# Tuning an antibody against a phosphopantetheine attachment site

An aspartate on a target helix stood out at this site, because both chains of the starting antibody Fv reached it. The target was a phosphopantetheine attachment site from Actinomycetes. All structures and binding outcomes here were computed, not measured.

Target: MTGMDVRTGDPGLREQVESLVVLATGRAVSVDDLRGCGGSLDVAGVNSIAYINLIEALDRQFHVVVDPERDAEALSQVDGIVGLIRSAGVVDGQDRT

Starting Fv: VH: QVQLQESGPGLVKPSETLSLTCTVSGFSGIILGMHWVRQAPGKGLEWLGVIYSDGSTNYNTPFTSRLTISVDTSKNQFSLKLSSVTAADTAVYYCARANFSAFDHWGQGTLVTVSS VL: EIVLTQSPDFQSVTPKEKVTITCRASQSVRGHLHWYQQKPDQSPKLLIKHATTLESGIPSRFSGSGSGTDFTLTINSLEAEDAATYYCQQKSGSLTTFGQGTKLEIK

Modelled complex:
Amino acid sequence: MTGMDVRTGDPGLREQVESLVVLATGRAVSVDDLRGCGGSLDVAGVNSIAYINLIEALDRQFHVVVDPERDAEALSQVDGIVGLIRSAGVVDGQDRT
Amino acid sequence: QVQLQESGPGLVKPSETLSLTCTVSGFSGIILGMHWVRQAPGKGLEWLGVIYSDGSTNYNTPFTSRLTISVDTSKNQFSLKLSSVTAADTAVYYCARANFSAFDHWGQGTLVTVSS
Amino acid sequence: EIVLTQSPDFQSVTPKEKVTITCRASQSVRGHLHWYQQKPDQSPKLLIKHATTLESGIPSRFSGSGSGTDFTLTINSLEAEDAATYYCQQKSGSLTTFGQGTKLEIK
């Protein structure tokens, strides 16, 4: 896993999600903060405004449509967000356009 | 709390550019994706496109060559430009804010008539 | 493009009746389907979000059901003020689409 080659300059999906979270907070939360909190956005201090920014970014970049009642737990975790993106990509091959 | 208000000329000549502004008030800070939707008289709702907070856009397929949506974040204003209009572009134009893909805030709408 | 087809296009209804409006998607939209009410000369008003969740302030006589491709809006004892046009809307990928609308009138 850690030996995965990043020679193309494309970060893995987890790293992309971490970057989206950091940007959503206006960089008030760092990647190191997220990793130090086990990938928990709440523990890392992500607030409600940052969650709104994150949800917009998921729609914009990945065309992921969030259901706030069904997806709340997944949204609070880096791995949960990765799962949401993977599910959306598998369901709709047209999202690449 | 959040209020949306469309403004712009109500009459546009054929072949010219339709230009509208949506002003967002009652909200400070980050703006979610802002959408434009129109409704021709006696017809249904038609989604035109969205602009995201980073300025990127996504347009409905029939409008990709004629539509420009832009944002002025310093004024909390969004603009719609639709070029080369015809009578078929006569409609009430709404701006709308999405909350998890549902449009929970709509402006009052502004009628734009395309006529000589 | 995902096409939403509503049924019926028009229905004349009596107060106190149960009214059912359907929305069929050409492809699965999972639960990303929303319902709106629009009265003459007014903006659309969100009624039901995510197929089944009632929007705050909307009377409990309205309900939504379905997932995937087949969705239903139900009004369980129609009131005169419910005469309006109803639209379904989806966004499950990059594009947003609306159904063609269902107009309810009071007999």
């Amino acid at each position: 896993m850690t030996g995965m080659d990043v020679r193309t300059g494309d970060p893995g999906l987890r790293e992309q999600v971490e970057s989206l979270v950091v940007l959503a907070t206006g960089r008030a939360v760092s990647v190191d903060d997220l990793r130090g909190c086990g990938g928990s956005l709440d523990v890392a201090g992500v607030n409600s405004i940052a969650y709104i920014n994150l949800i917009e970014a998921l729609d914009r970049q990945f065309h992921v449509v969030v259901d706030p009642e069904r997806d709340a737990e997944a949204l609070s975790q880096v791995d949960g967000i990765v799962g949401l993106i993977r599910s959306a990509g598998v369901v709709d091959g047209q999202d690449r356009t | 709390q959040v209020q949306l208000q469309e403004s712009g000329p109500g009459l546009v000549k054929p072949s010219e550019t339709l230009s509208l502004t949506c002003t967002v008030s009652g909200f400070s800070g980050i703006i979610l994706g802002m959408h434009w939707v129109r409704q021709a008289p006696g017809k249904g709702l038609e989604w035109l496109g969205v602009i995201y907070s980073d300025g990127s856009t996504n347009y409905n397929t029939p409008f990709t060559s004629r539509l420009t949506i832009s944002v002025d974040t310093s004024k909390n204003q969004f603009s719609l430009k639709l070029s080369s209009v015809t009578a078929a572009d006569t409609a009430v134009y709404y701006c709308a804010r999405a909350n998890f893909s549902a449009f929970d805030h709509w402006g009052q709408g502004t009628l734009v008539t395309v006529s000589s | 493009e995902i096409v939403l087809t509503q049924s019926p296009d028009f229905q004349s209804v009596t107060p106190k009746e149960k009214v059912t409006i359907t929305c069929r998607a050409s492809q699965s939209v999972r639960g990303h389907l929303h319902w709106y009410q629009q009265k003459p000369d007014q903006s659309p008003k969100l009624l039901i979000k995510h197929a089944t969740t009632l929007e705050s302030g909307i009377p409990s006589r309205f309900s939504g059901s379905g997932s995937g491709t087949d969705f239903t809006l139900t009004i369980n004892s129609l009131e005169a003020e419910d005469a309006a046009t109803y639209y379904c809307q989806q966004k499950s990928g990059s594009l947003t689409t609306f159904g063609q609308g269902t107009k309810l009138e009071i007999k």

HC and LC mark the antibody's heavy and light chains. Numbering runs sequentially along each chain and follows no antibody scheme.

## 1. HC p.Gly33Asn and p.Tyr52Asp

In silico, this variant's affinity declined relative to the start. HC Tyr52, in CDR-H2, had rested against target Glu56, Asp59 and Arg60 and hydrogen-bonded to Asp59, while HC Gly33 in CDR-H1 only grazed Glu56. The variant could not be placed reliably. Trading a ring for an acid beside acidic residues was plausibly costly, but neither swap was tested alone.

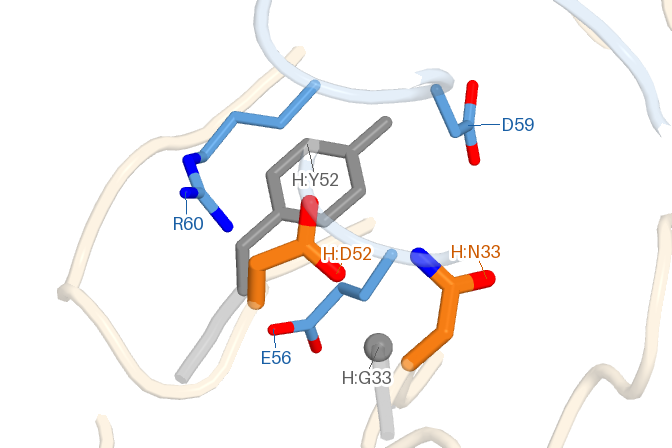
HC p.Tyr52Asp and p.Gly33Asn overlaid on the earlier pose, with old side chains gray, new ones orange, and target Glu56, Asp59 and Arg60 blue. Only one of the repeated predictions is pictured each time, with dashes for its possible hydrogen bonds; the text counts only contacts that most of the models share.

## 2. HC p.Ser53Arg

With HC p.Ser53Arg, the binder was predicted to bind about as tightly. The CDR-H2 serine had hydrogen-bonded to target Glu56 through side chain and backbone. Arginine kept the backbone bond, formed a salt bridge with Glu56 and hydrogen-bonded to target Asn53. That brought no clear advantage, so serine stayed.

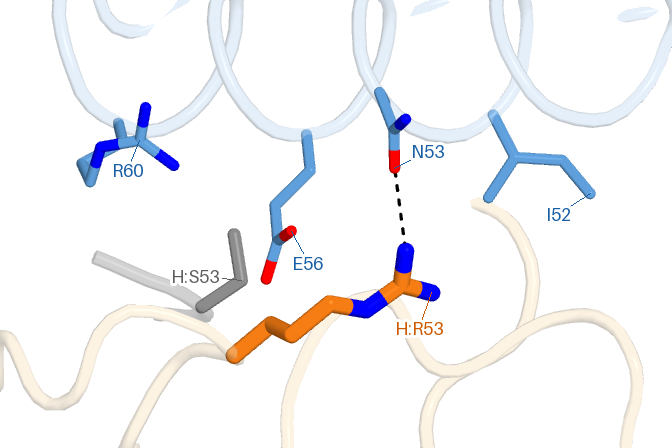
HC p.Ser53Arg with target Ile52, Asn53, Glu56 and Arg60.

## 3. HC p.Ser53Thr

For the HC p.Ser53Thr variant, predicted affinity fell. Threonine retains the hydroxyl that serine offered target Glu56, so its branching methyl may have spoiled the geometry. The model was too uncertain to confirm this.

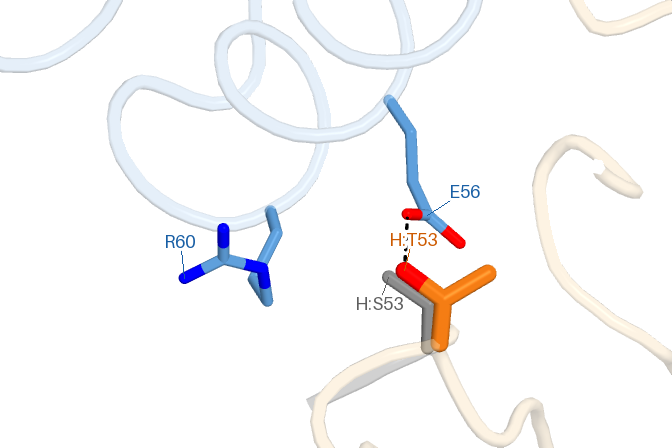
HC p.Ser53Thr with target Glu56 and Arg60.

## 4. HC p.Ser101Gly and LC p.Lys91Glu

Computed affinity declined with this pair. LC Lys91, in CDR-L3, had formed a salt bridge with target Asp59 and leaned on Val65, which HC Ser101 in CDR-H3 only brushed. No dependable pose emerged. Charge repulsion from Asp59 was a likely cause, though the glycine may have contributed.

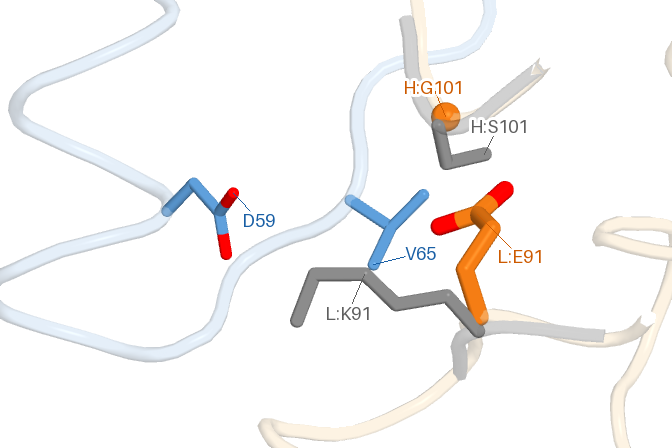
LC p.Lys91Glu and HC p.Ser101Gly overlaid on the earlier pose, with target Asp59 and Val65.

## 5. HC p.Leu32Tyr

With HC p.Leu32Tyr, the modelled binder appeared to bind less tightly. The CDR-H1 leucine had lain against target Glu56. Perhaps the larger ring did not fit there, although its placement remained uncertain.

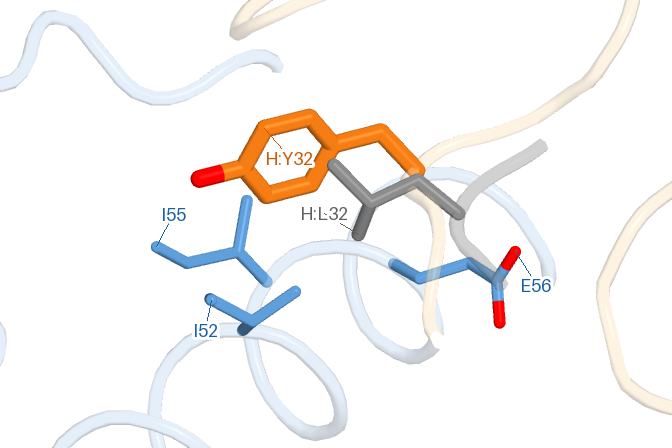
HC p.Leu32Tyr with target Ile52, Ile55 and Glu56.

## 6. HC p.Ser53Tyr

For HC p.Ser53Tyr, predicted affinity fell, and no trustworthy pose showed whether the bonds to target Glu56 survived. Since arginine had been tolerated, the ring's rigidity was a likelier problem than size alone.

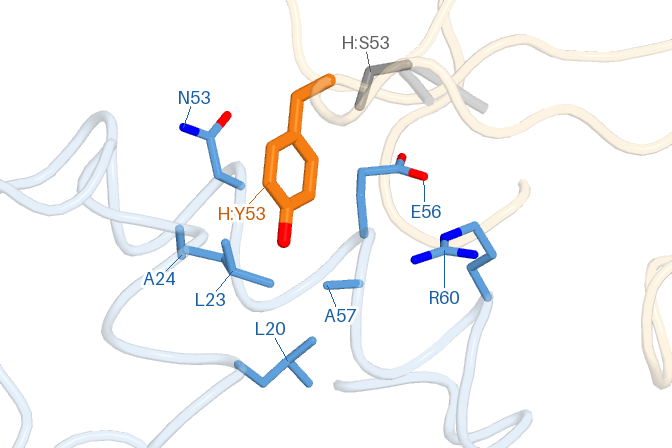
HC p.Ser53Tyr with target residues including Asn53, Glu56 and Arg60.

## 7. LC p.Lys91Arg

In silico, the LC p.Lys91Arg variant's affinity improved, making it the running best. Like lysine, arginine paired with target Asp59 and rested on Val65. The unchanged contacts did not explain the gain, though the broad, flat guanidinium group may have met the carboxylate more favorably.

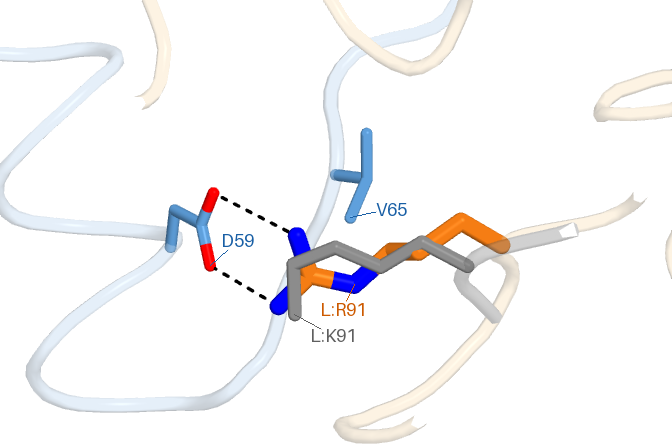
LC p.Lys91Arg with target Asp59 and Val65.

## 8. LC p.Ser92Leu

With LC p.Ser92Leu, the binder was predicted to bind far less tightly than the running best. This CDR-L3 serine had made no consistent target contact, and the variant had no reliable pose, so contacts left the loss unexplained.

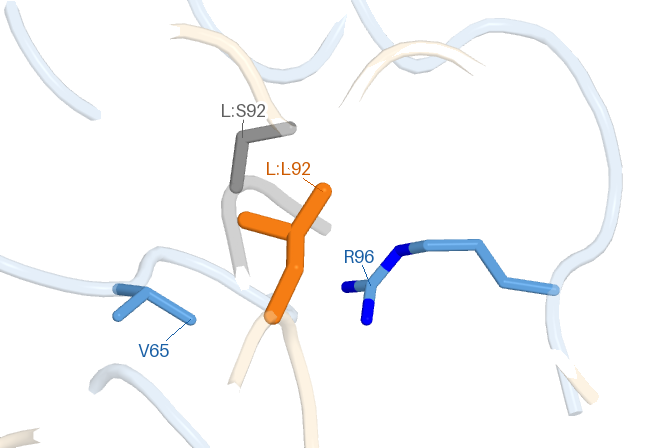
LC p.Ser92Leu with target Val65 and Arg96.

## 9. HC p.Ile30Met and p.Phe100Val

For this variant, computed affinity fell sharply. HC Phe100, in CDR-H3, had covered target Ile55, Val66 and Pro68, while HC Ile30 in CDR-H1 touched target Ile52. Valine was probably too short to span that hydrophobic patch, but the new pose was uncertain and methionine could have shared the blame.

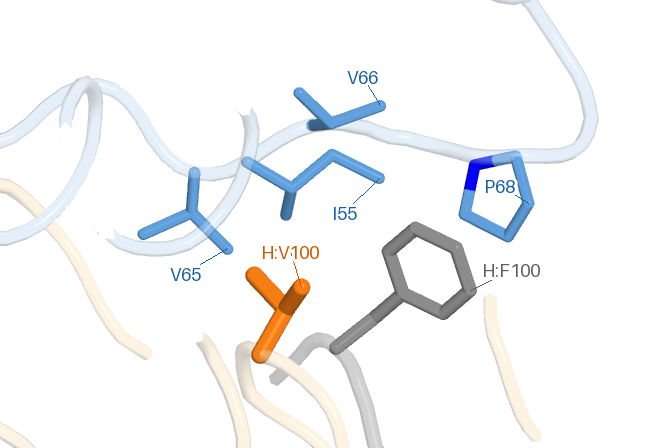
HC p.Phe100Val overlaid on the earlier pose, with target Ile55, Val65, Val66 and Pro68.

## 10. LC p.Gly31Asp

Modelled affinity declined with LC p.Gly31Asp. The CDR-L1 glycine had skimmed target Asp67 and Arg70, and aspartate formed a salt bridge with Arg70. However, CDR-L2 lost LC His50's contact with target Pro68 and LC Thr53's hydrogen bond to target Glu69, while HC Phe100 shifted from target Val66 to Asp67. Those changes apparently outweighed the new bridge.

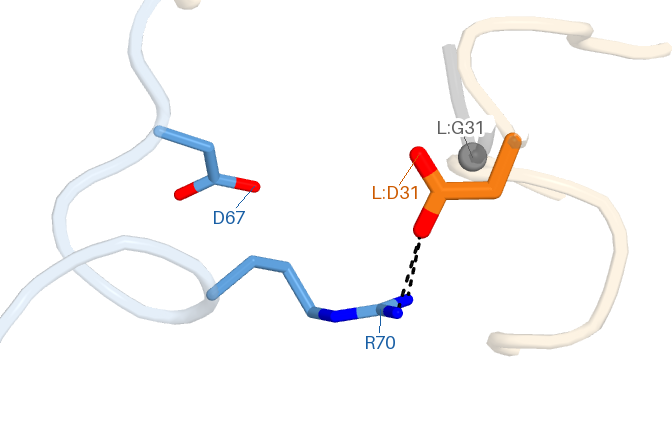
LC p.Gly31Asp with target Asp67 and Arg70.

## 11. LC p.Gly93Arg

With LC p.Gly93Arg, the binder was predicted to bind more tightly and became the running best. The CDR-L3 glycine had scarcely reached target His63 and Val65. Arginine lay against target Ala88 and hydrogen-bonded to its backbone, plausibly adding an anchor.

Elsewhere, LC Arg30 bonded to the backbone of target Val65, and LC His32 traded packing on Val65 for a hydrogen bond to target Asp71. HC Phe100 moved from target Val66 to Asp67, and LC His50 left target Pro68.

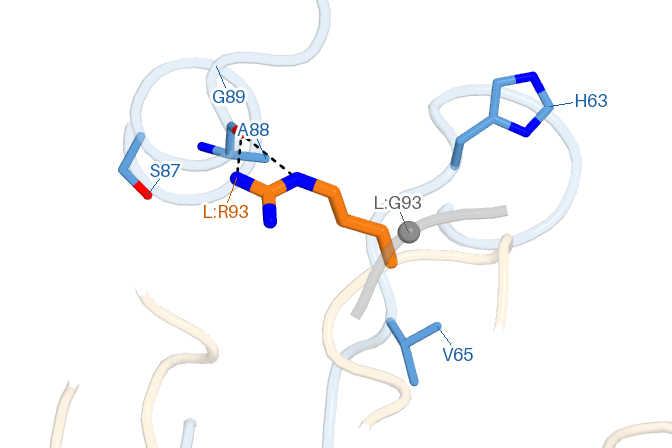
LC p.Gly93Arg with target His63, Val65, Ser87, Ala88 and Gly89.

## 12. HC p.Ser101Asn and LC p.Ser92Asp

For this pair, predicted affinity fell steeply. In the running best, LC Ser92 shared a backbone hydrogen bond with target Val65, and HC Ser101 lightly touched Val65 and Asp67. The variant gave no convincing pose. Crowding or added negative charge near an acidic surface could have been responsible.

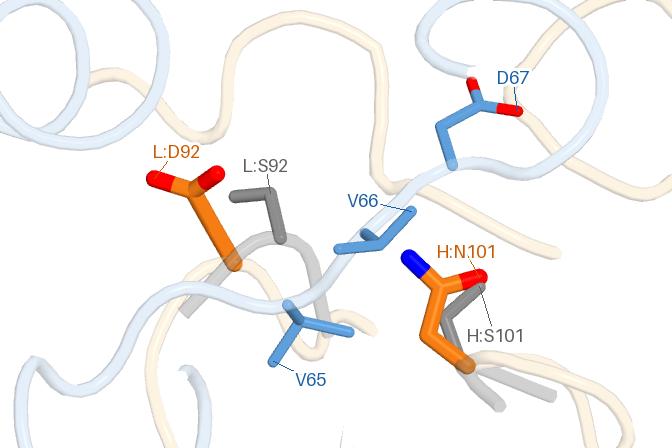
HC p.Ser101Asn and LC p.Ser92Asp with target Val65, Val66 and Asp67.

## 13. HC p.Ser101Leu and LC p.His32Asn

In silico, this variant's affinity declined greatly, and its pose was unresolved. LC His32, in CDR-L1, had pressed against target Asp67 and hydrogen-bonded to Asp71. Asparagine may have fallen short of those partners, or leucine may have crowded the space beside target Val65.

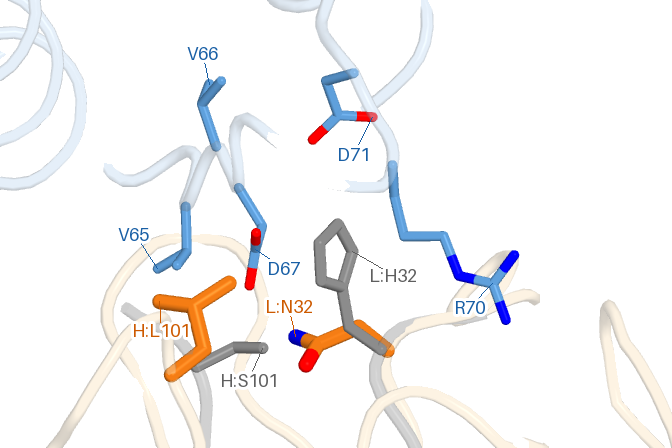
LC p.His32Asn and HC p.Ser101Leu overlaid on the earlier pose, with target Val65, Asp67 and Asp71.

## 14. LC p.His32Tyr

With LC p.His32Tyr, the modelled binder appeared to bind more tightly, and the swap was kept. Tyrosine preserved histidine's hydrogen bond to target Asp71, added one to the Asp67 backbone, and spread across Val65, Val66, Asp67, Arg70 and Asp71. LC Arg30 also gained a backbone bond to target Arg70. A larger ring with a polar tip seemed to suit this partly greasy, partly charged stretch.

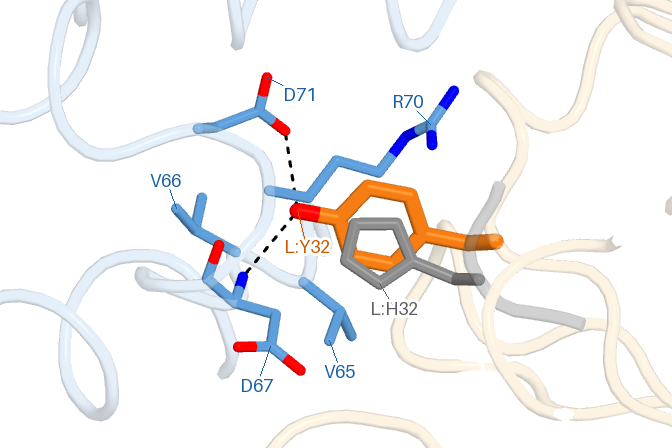
LC p.His32Tyr with target Val65, Val66, Asp67, Arg70 and Asp71.

## 15. LC p.Gly31Asp and p.Ser92Leu

For this variant, predicted affinity rose, and both swaps joined the running best. LC Asp31 formed a salt bridge with target Arg70, which glycine had only grazed. LC Leu92 kept serine's backbone bond to target Val65 and added packing against Ala88. LC Ser94 gained a bond to the backbone of target His63, while LC Arg30 lost its bonds to target Val65 and Arg70.

Each swap had hurt when tried alone on an earlier design. Either their pairing or the intervening LC Arg93 and Tyr32 could have explained the reversal.

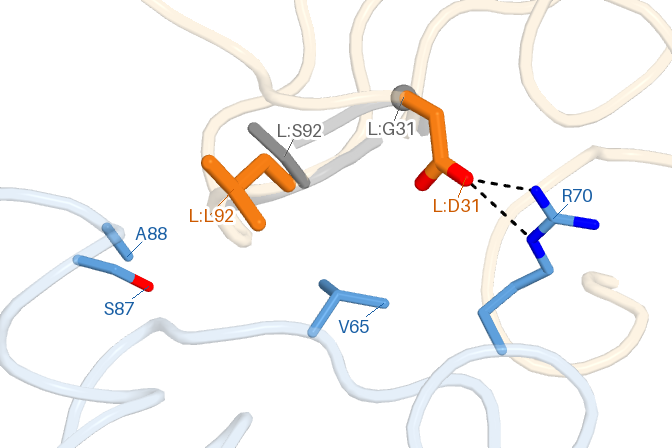
LC p.Ser92Leu and p.Gly31Asp with target Val65, Arg70, Ser87 and Ala88.

## 16. HC p.Ser53Arg

Computed affinity with HC p.Ser53Arg was on par with the running best, so serine stayed. Arginine replaced the hydrogen bonds to target Glu56 with a salt bridge and packing, and bonded to target Asn53. The cost of immobilizing a long side chain may have offset those contacts.

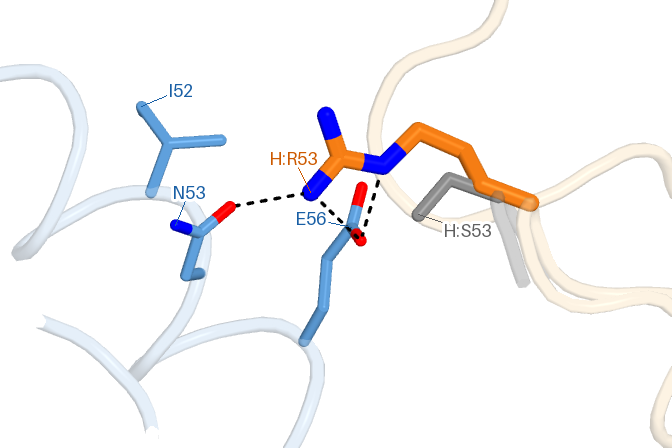
HC p.Ser53Arg with target Ile52, Asn53 and Glu56.

## 17. HC p.Ser101Gly

With HC p.Ser101Gly, the binder was predicted to bind far less tightly. Serine had brushed target Val65 and Asp67, whereas glycine brushed only Val65, and framework LC Lys49 lost its salt bridge with target Glu69. So large an effect from such light contact suggested that serine helped shape CDR-H3.

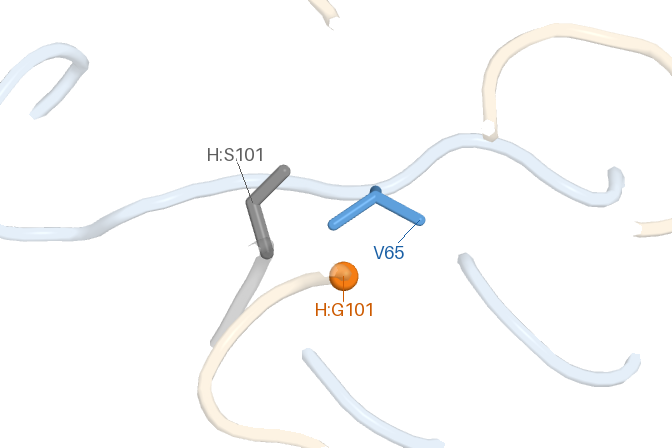
HC p.Ser101Gly with target Val65.

## What this target wants

Variant 15 was the overall best, with predicted binding far better than the start. It carried LC p.Gly31Asp, p.His32Tyr, p.Lys91Arg, p.Ser92Leu and p.Gly93Arg.

Final Fv: VH: QVQLQESGPGLVKPSETLSLTCTVSGFSGIILGMHWVRQAPGKGLEWLGVIYSDGSTNYNTPFTSRLTISVDTSKNQFSLKLSSVTAADTAVYYCARANFSAFDHWGQGTLVTVSS VL: EIVLTQSPDFQSVTPKEKVTITCRASQSVRDYLHWYQQKPDQSPKLLIKHATTLESGIPSRFSGSGSGTDFTLTINSLEAEDAATYYCQQRLRSLTTFGQGTKLEIK

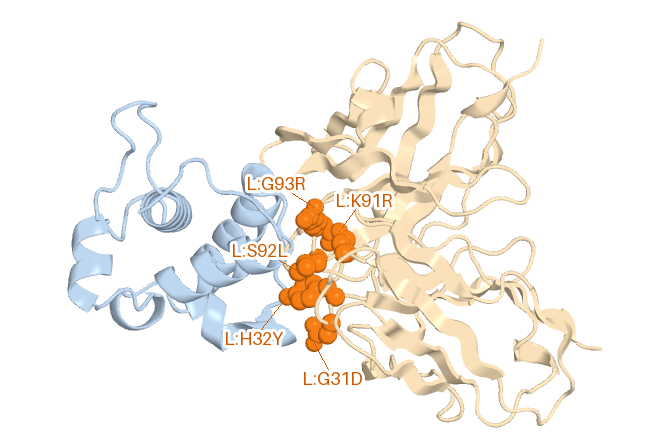
The final complex, with the target pale blue, the binder pale orange and side chains changed from the start as orange spheres.

Along the target helix, the predictions favor LC Arg91 and HC Tyr52 at Asp59, a small hydroxyl at HC 53 for Glu56, and hydrophobic cover from HC Ile30 and Phe100 around Ile52 and Ile55. HC Asp54 paired with target Arg60 but was never varied.

Around the neighboring target loop, they favor a hydrogen-bonding aromatic, LC Tyr32, across Val65 to Asp71, and a long donor, LC Arg93, reaching the backbone of target Ala88. With those present, they also favor LC Asp31 and Leu92 together, facing target Arg70 and Ala88.

The predictions argue against threonine or tyrosine at HC 53, tyrosine at HC 32 and glycine at HC 101. Acids facing target Asp59, a smaller residue at HC 100 and larger ones at HC 101 also fared poorly, though these were tested only in paired swaps.